User: The target is a bacterial SHSP domain-containing protein.

Target sequence: MNELSIEKRKLAAELCSCVDDEKSSIHLEFTIPGVKKEDIDLKLNNDGFSLKAEKNDAEYVSTGTFCCPVEIEKTEANYENGLLLINIPLKDPWENAYNVTIH

Starting nanobody, numbered sequentially: QVQLVESGGGSVQPGESLRLSCQASGRSIIVLAIAWYRQAPGKQRELVARIRNPGNTEYGDSAWGRFTISRDNTRNTVYLQMTSLNVEDTAVYYCNGDLMVKVPGDEAADYWGRGTQVTVSS

Folding the sequences together gives this model.
């Protein structure tokens, strides 16, 4: 069916976002009912996120950007009952700063 | 749509303190990075302080050690506590807000208040 295949319908994943003051992190909540965990493709980089999540004849898609530095390697994601919960810690701007030698 | 309103400006003498407030409406301040900028006559606008959450603040060179930025989520307000003011702190102070996470359809531009005047003179 490749030459006759119909592109899956693109569905917008509902997103709620907030900052968790106690954890100093960005919290993302995606509502993607009917998606199996193994069919979730979530990617992060320093600039933002990309979500693709397939089900049957449809695919949820969502992208977004961060306004501030994040700790992508410490991100946690949990999925249950169509709800994907992601916690992305904020990076201290001066953490691991390079000390410039002045001659 | 976010609206930012500054208050607390005024005239003071060198060495005195002043507390500026920036009240946000339209969105909760917990989804915004809120900053104070200032601009003296004939000078470029410069960052004074920014807060993303209580554990994530940054300060411009002119504010280091003298100013403290904080926020009150229940009042949807960010404060700038300024101490040890001197004549060089005379400027219009602007509140700025930017969404922490942006998706397609969000405004590309950040939000600005109208500014509040701070004058330090003997």
């Amino acid at each position: 069916m490749n030459e006759l295949s119909i592109e899956k319908r693109k569905l917008a994943a509902e997103l709620c976002s907030c900052v968790d003051d106690e954890k100093s992190s960005i919290h993302l909540e995606f509502t993607i009912p009917g998606v199996k965990k193994e069919d979730i493709d979530l990617k992060l980089n320093n600039d933002g996120f990309s979500l693709k999540a397939e089900k049957n004849d449809a695919e949820y898609v969502s992208t977004g950007t961060f306004c501030c530095p994040v700790e992508i390697e410490k991100t946690e994601a949990n999925y249950e009952n169509g709800l994907l919960l992601i916690n992305i810690p904020l990076k201290d701007p001066w953490e691991n700063a390079y000390n410039v030698t002045i001659h | 749509q976010v609206q930012l309103v500054e208050s607390g400006g005024g005239s003071v003498q060198p060495g005195e303190s002043l507390r500026l407030s920036c009240q946000a409406s339209g969105r909760s301040i917990i989804v915004l990075a809120i900053a104070w900028y200032r601009q003296a006559p004939g000078k470029q606008r410069e960052l004074v302080a920014r807060i993303r959450n209580p554990g994530n603040t940054e300060y411009g060179d002119s504010a280091w050690g003298r100013f403290t930025i904080s926020r009150d989520n229940t009042r949807n307000t960010v404060y700038l506590q300024m101490t040890s003011l001197n004549v060089e702190d005379t400027a219009v102070y602007y509140c700025n807000g930017d969404l922490m996470v942006k998706v397609p359809g969000d405004e590309a531009a950040d939000y600005w208040g109208r500014g509040t005047q701070v004058t330090v003179s003997s």

Every structure and binding outcome here is computed, not measured.

What does Gly55Tyr/Glu58Thr/Met100Tyr do to the binder? In CDR2, Gly55 grazes target Ser24 and Glu58 has no steady partner. In CDR3, Met100 rests against target Val19, Cys67, Cys68 and Leu90, with a backbone hydrogen bond to Cys67.

Reply: It is predicted to improve binding and becomes the template for further replacements. Tyr100 keeps the backbone bond and trades target Leu90 for Ile26, while Tyr55 and Thr58 make only faint contacts. Binder Ile30 gains a backbone bond to target Val19, and binder Trp64 meets target Trp94. An aromatic ring may suit the hydrophobic patch at position 100, but its contribution is not isolated.

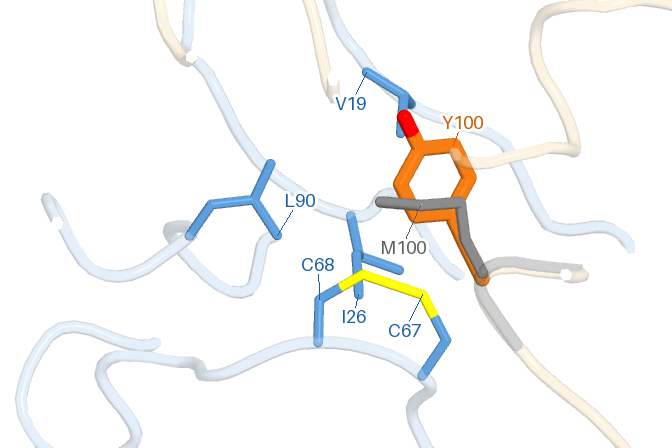
Met100Tyr, with the old side chain gray, the new orange, and target Val19, Ile26, Cys67, Cys68 and Leu90 blue. Each close-up shows one of several predicted models, with close polar atoms joined by dashes; the description keeps to bonds found in a majority of the models.

User: What about Asn56Lys? This CDR2 asparagine brushes target Ser24, Leu90, Lys91 and Pro93.

Reply: Computed binding goes down. Lys56 forms a salt bridge with target Asp92, but the contact between the two tryptophans disappears, which may outweigh it.

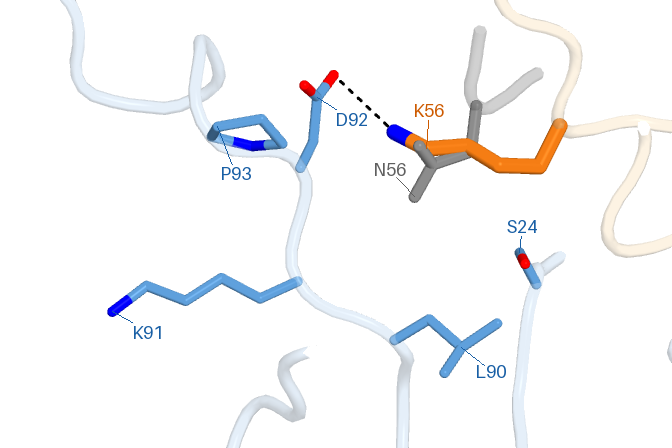
Asn56Lys near target Lys91, Asp92 and Pro93.

User: And Arg52Lys/Tyr55Phe/Tyr100Asn? CDR2's Arg52 lies against target Cys68 and Leu90, Tyr55 skims target Asp21, and Tyr100 covers the hydrophobic patch.

Reply: This design comes out far behind in the prediction, with no reliable binding arrangement. Losing the ring at 100 is a plausible cause, though the other replacements may contribute.

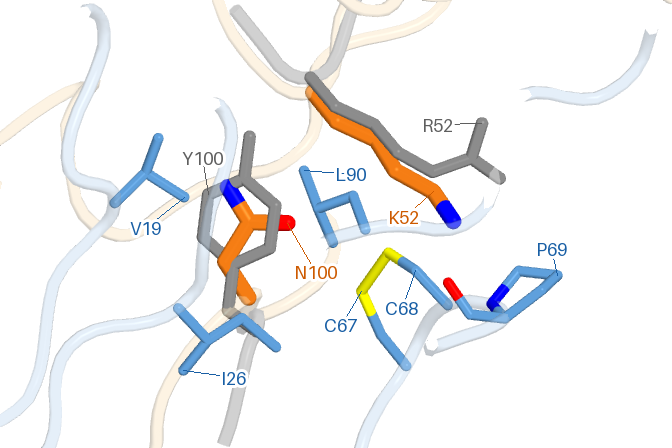
Tyr100Asn and Arg52Lys overlaid on the template's pose, near target Val19 and Cys68.

User: How does Pro54Leu/Asp98Met/Leu99Met fare? CDR2's Pro54 contacts target Asp21, and both CDR3 residues graze target Cys67.

Reply: Predicted affinity is about the same, so the template stays. Leu54 adds a backbone hydrogen bond to target Asp21 and Met98 settles against target Cys67. Contacts lost by binder Asn53 and Trp64 may offset these gains.

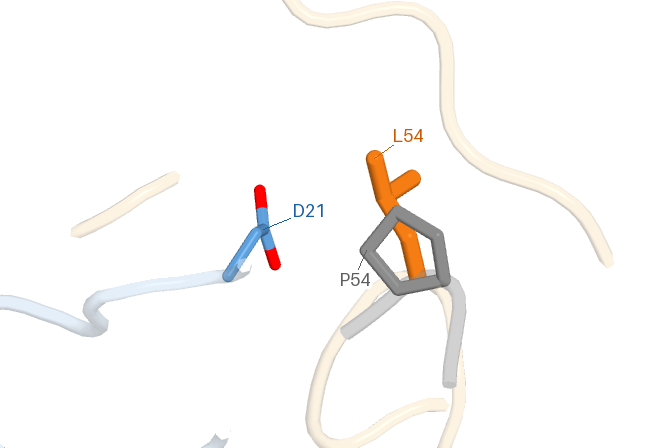
Pro54Leu beside target Asp21.

User: What of Val103Thr in CDR3? The valine lightly touches target Leu15, Phe49, Thr63 and Gly64.

Reply: Computed binding is essentially unchanged, and the replacement is not kept. The similarly shaped threonine retains those light contacts except Phe49, although the tryptophan contact is lost.

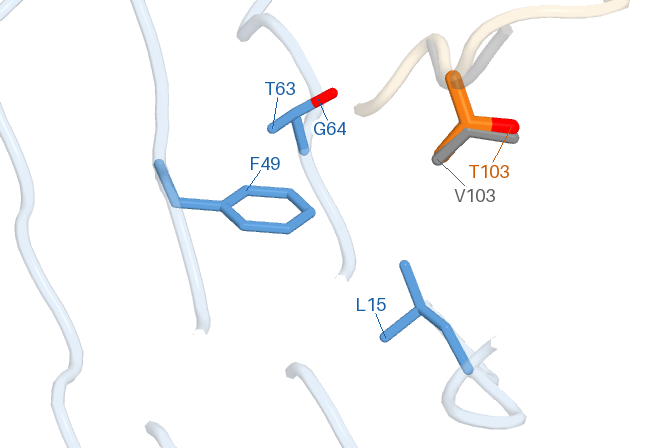
Val103Thr near target Leu15, Phe49, Thr63 and Gly64.

User: And Val103Thr/Asp110Ser? Asp110, also in CDR3, has no consistent target contact.

Reply: The pair is expected to enhance affinity, and both enter the template. Thr103 makes the same light contacts, and Ser110 has no steady partner either. Comparison with Val103Thr alone points to Asp110Ser, possibly acting with Thr103, but the contacts do not explain the gain.

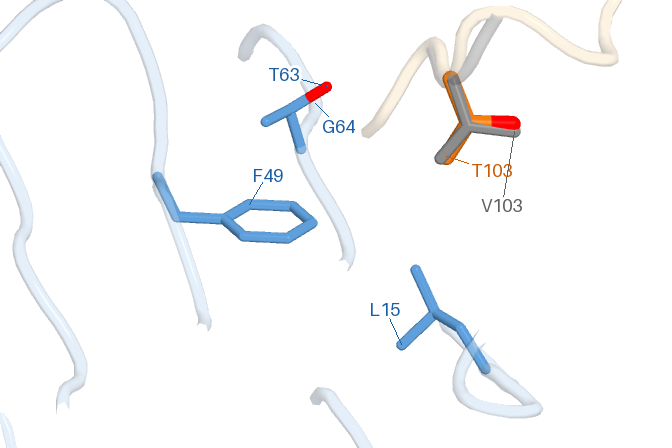
Val103Thr in the paired design, near target Leu15 and Thr63.

User: What happens with Val101Thr/Pro104Tyr in CDR3? Val101 nestles against target Ser17, Phe49 and Phe66, while Pro104 skims target Thr63.

Reply: The modelled interaction gets much weaker. Thr101 hydrogen-bonds to target Ser17 and contacts Leu28 and Phe49, while Tyr104 stays marginal. A hydroxyl may be costly among these nonpolar groups, or losing proline may loosen the loop.

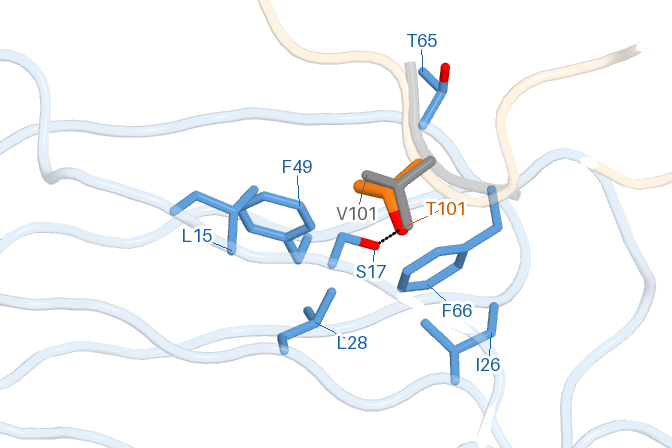
Val101Thr among target Ser17, Leu28, Phe49 and Phe66.

User: How about Ala33Ser/Leu99Val/Tyr100Thr? CDR1's Ala33 brushes target Cys67 and Cys68, Leu99 grazes Cys67, and Tyr100 sits on the hydrophobic patch.

Reply: It is predicted to impair binding severely. The binder has no dependable placement, perhaps because threonine is too small to cover the patch.

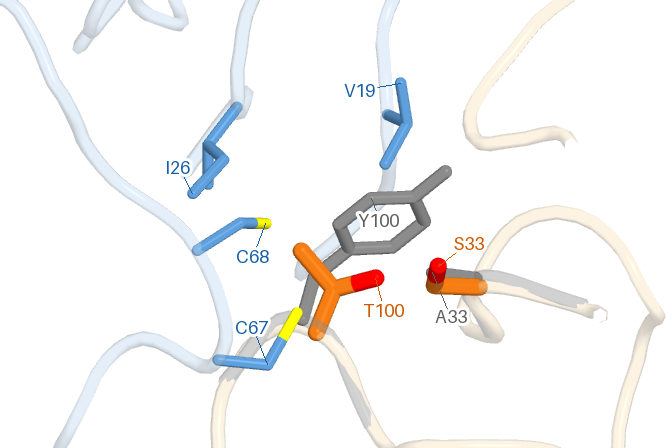
Tyr100Thr and Ala33Ser near target Cys67 and Cys68.

User: And Tyr100Thr alone, replacing the ring that contacts target Val19, Ile26, Cys67 and Cys68?

Reply: Computed binding again drops sharply, with no trustworthy pose. This replacement is therefore sufficient for the loss, probably by removing hydrophobic packing.

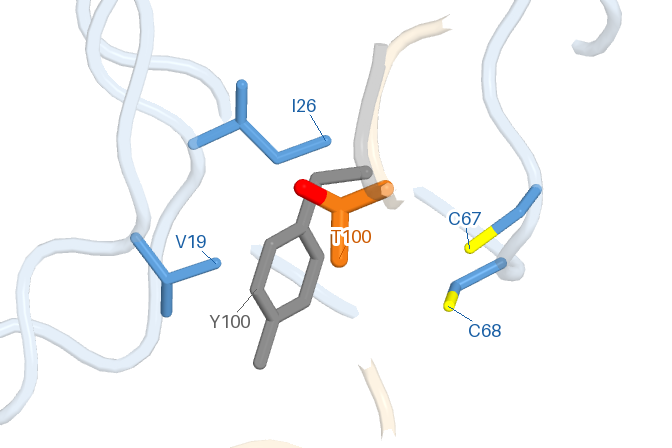
Tyr100Thr with target Val19, Ile26, Cys67 and Cys68.

User: What does Tyr100Arg do at that same patch?

Reply: It is expected to reduce affinity greatly, and no convincing complex emerges. Arginine is large, but its charge probably suits this nonpolar surface poorly.

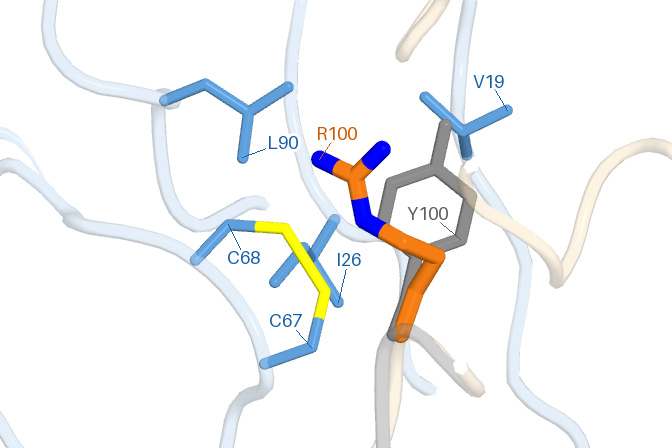
Tyr100Arg overlaid on the template's pose, near target Val19 and Ile26.

User: What about Asn56Thr/Asp98Leu? Asn56 skims target Leu90, Lys91 and Pro93, and Asp98 now rests on target Cys67.

Reply: The design falls far behind in the prediction. Thr56 grazes target Ser24 instead, and Leu98 still contacts target Cys67. These modest shifts do not explain so large a loss.

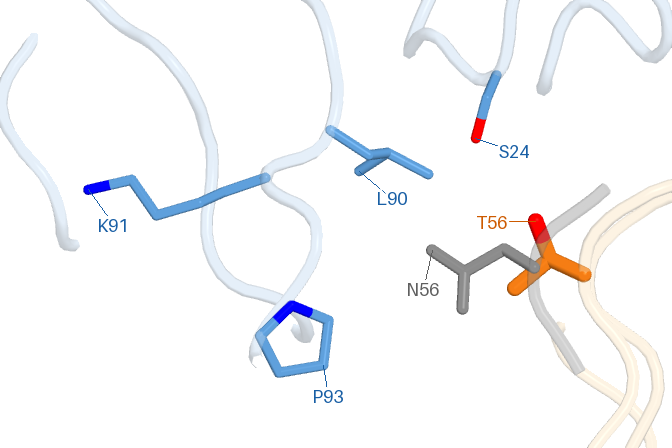
Asn56Thr near target Ser24, Leu90, Lys91 and Pro93.

User: And Asp98Asn/Tyr100Pro? Both original residues contact target Cys67, Tyr100 also through its backbone bond.

Reply: The modelled interaction becomes far weaker, leaving the binder's position uncertain. Proline lacks both an aromatic ring and a backbone NH, so it may disrupt packing and hydrogen bonding together.

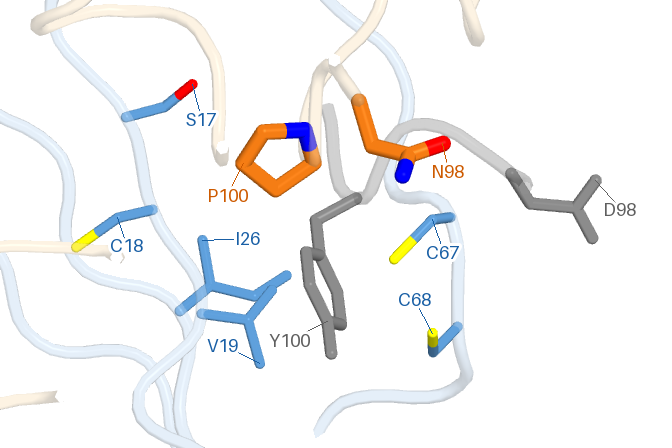
Tyr100Pro and Asp98Asn near target Val19 and Cys67.

User: How does Val31Ala/Thr103Val compare? CDR1's Val31 brushes target Ser17 and Cys18, and Thr103 brushes target Leu15, Thr63 and Gly64.

Reply: It comes out behind in the prediction. Both positions remain in light contact, but binder Arg52 and Asn53 lose their packing against target Cys68 and Ser24, respectively. The effect may be indirect.

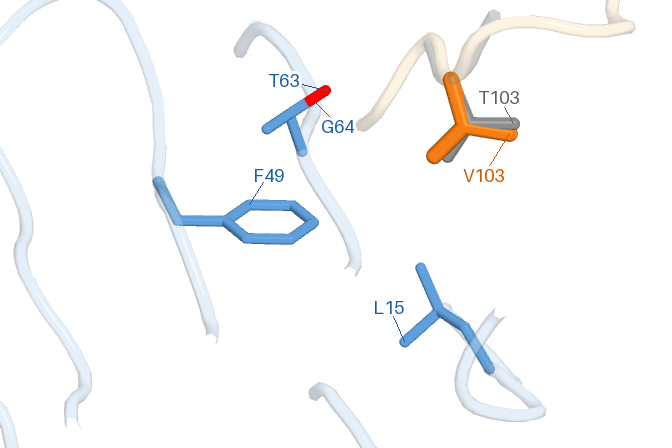
Thr103Val near target Leu15, Phe49, Thr63 and Gly64.

User: What of Leu99Ile/Tyr100Ala, where Leu99 grazes target Cys67 and Tyr100 covers the patch?

Reply: Computed binding goes down steeply, with no well-defined pose. Alanine's methyl group probably leaves the patch largely uncovered, though Leu99Ile may also matter.

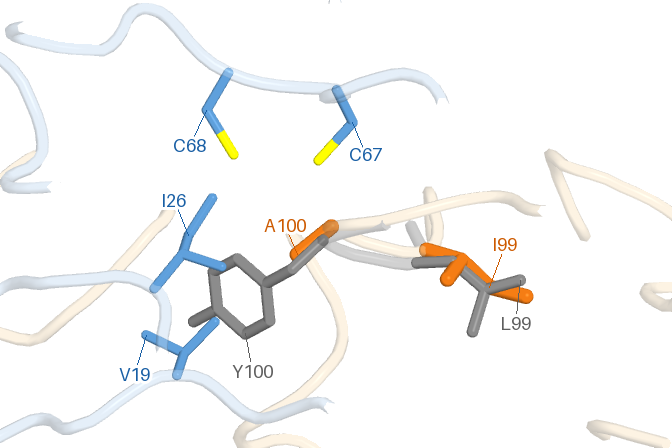
Tyr100Ala and Leu99Ile near target Val19, Ile26 and Cys67.

User: And Asn53Ala/Asn56Asp/Asp98Gly? CDR2's Asn53 contacts target Asp21 and hydrogen-bonds to Ser24. Asn56 skims the target around Lys91, and Asp98 rests on target Cys67.

Reply: This is predicted to impair binding. Ala53 touches target Ser24 without a hydrogen bond, Asp56 supplies one instead, and Gly98 scarcely reaches target Cys67. Reduced packing or a floppier CDR3 could be responsible.

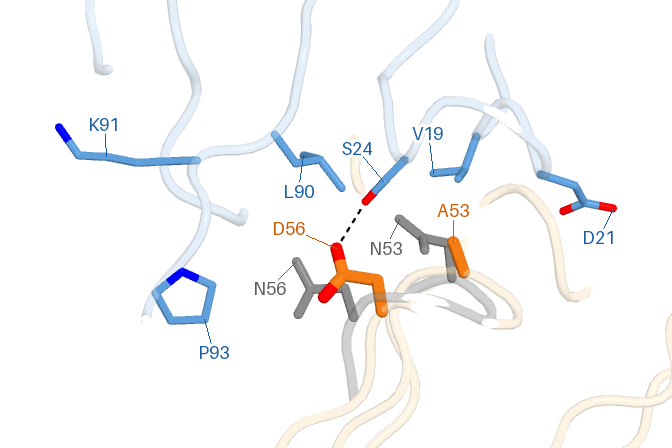
Asn53Ala and Asn56Asp near target Asp21, Ser24 and Lys91.

User: What does Asn53Ser do at that same spot, beside target Asp21 and Ser24?

Reply: The modelled interaction gets much stronger, and this design becomes the template. Ser53 keeps the hydrogen bond and packing with target Ser24 but no longer presses against Asp21. The shorter side chain may make that bond with less crowding.

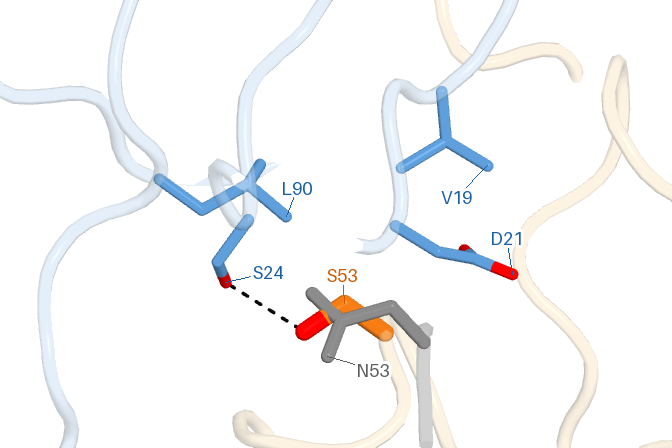
Asn53Ser beside target Asp21 and Ser24.

User: How about Arg52Glu/Ser53Asn/Asp98Ser? The original residues contact target Cys68, Ser24 and Cys67, respectively.

Reply: It is expected to reduce affinity substantially. Glu52 still meets target Cys68, Asn53 again presses on target Asp21, and Ser98 only grazes target Cys67. Binder Asn56 loses a hydrogen bond to the backbone of target Lys91, and the tryptophan contact disappears. Undoing Ser53 probably contributes, perhaps alongside the charge reversal at 52.

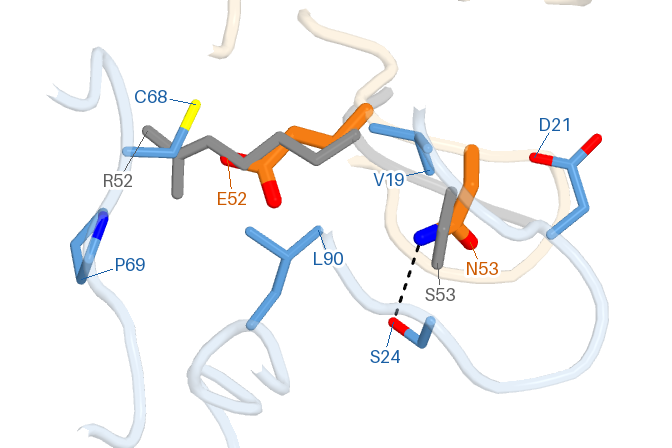
Ser53Asn and Arg52Glu near target Asp21, Ser24 and Cys68.

User: Which design leads overall?

Reply: The one carrying Asn53Ser/Gly55Tyr/Glu58Thr/Met100Tyr/Val103Thr/Asp110Ser comes out far ahead of the starting nanobody in the prediction, with a confidently modelled interface.

Its sequence: QVQLVESGGGSVQPGESLRLSCQASGRSIIVLAIAWYRQAPGKQRELVARIRSPYNTTYGDSAWGRFTISRDNTRNTVYLQMTSLNVEDTAVYYCNGDLYVKTPGDEAASYWGRGTQVTVSS

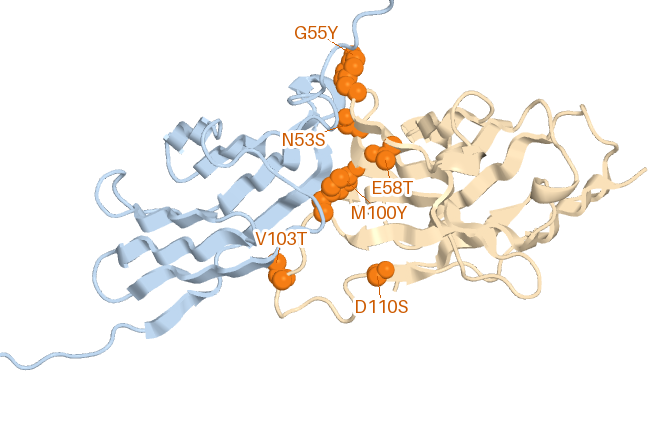
The final complex, with the target pale blue, the binder pale orange and side chains that differ from the start as orange spheres.

User: What does this target want from a binder?

Reply: The predictions favor hydrophobic packing framed by backbone hydrogen bonds. Binder position 100 calls for a large, uncharged side chain, with tyrosine covering target Val19, Ile26 and Cys68. Nonpolar Val101 meets target Leu28, Phe49 and Phe66. The backbones of binder Ile30, Tyr100 and Lys102 pair with target Val19, Cys67 and Thr65, respectively.

Nearby, they favor a small hydrogen-bonding serine at binder position 53, facing target Ser24. Framework Arg71 and Asn73 give target Asp21 a salt bridge and a hydrogen bond, while binder Arg52, Asn56, Trp64 and Asp98 contact target Cys68, Lys91, Trp94 and Cys67, respectively.

They disfavor small residues, proline or arginine at 100, lysine at 56 and, less certainly, a polar residue at 101. An added salt bridge or hydrogen bond does not ensure better predicted binding when existing contacts are lost.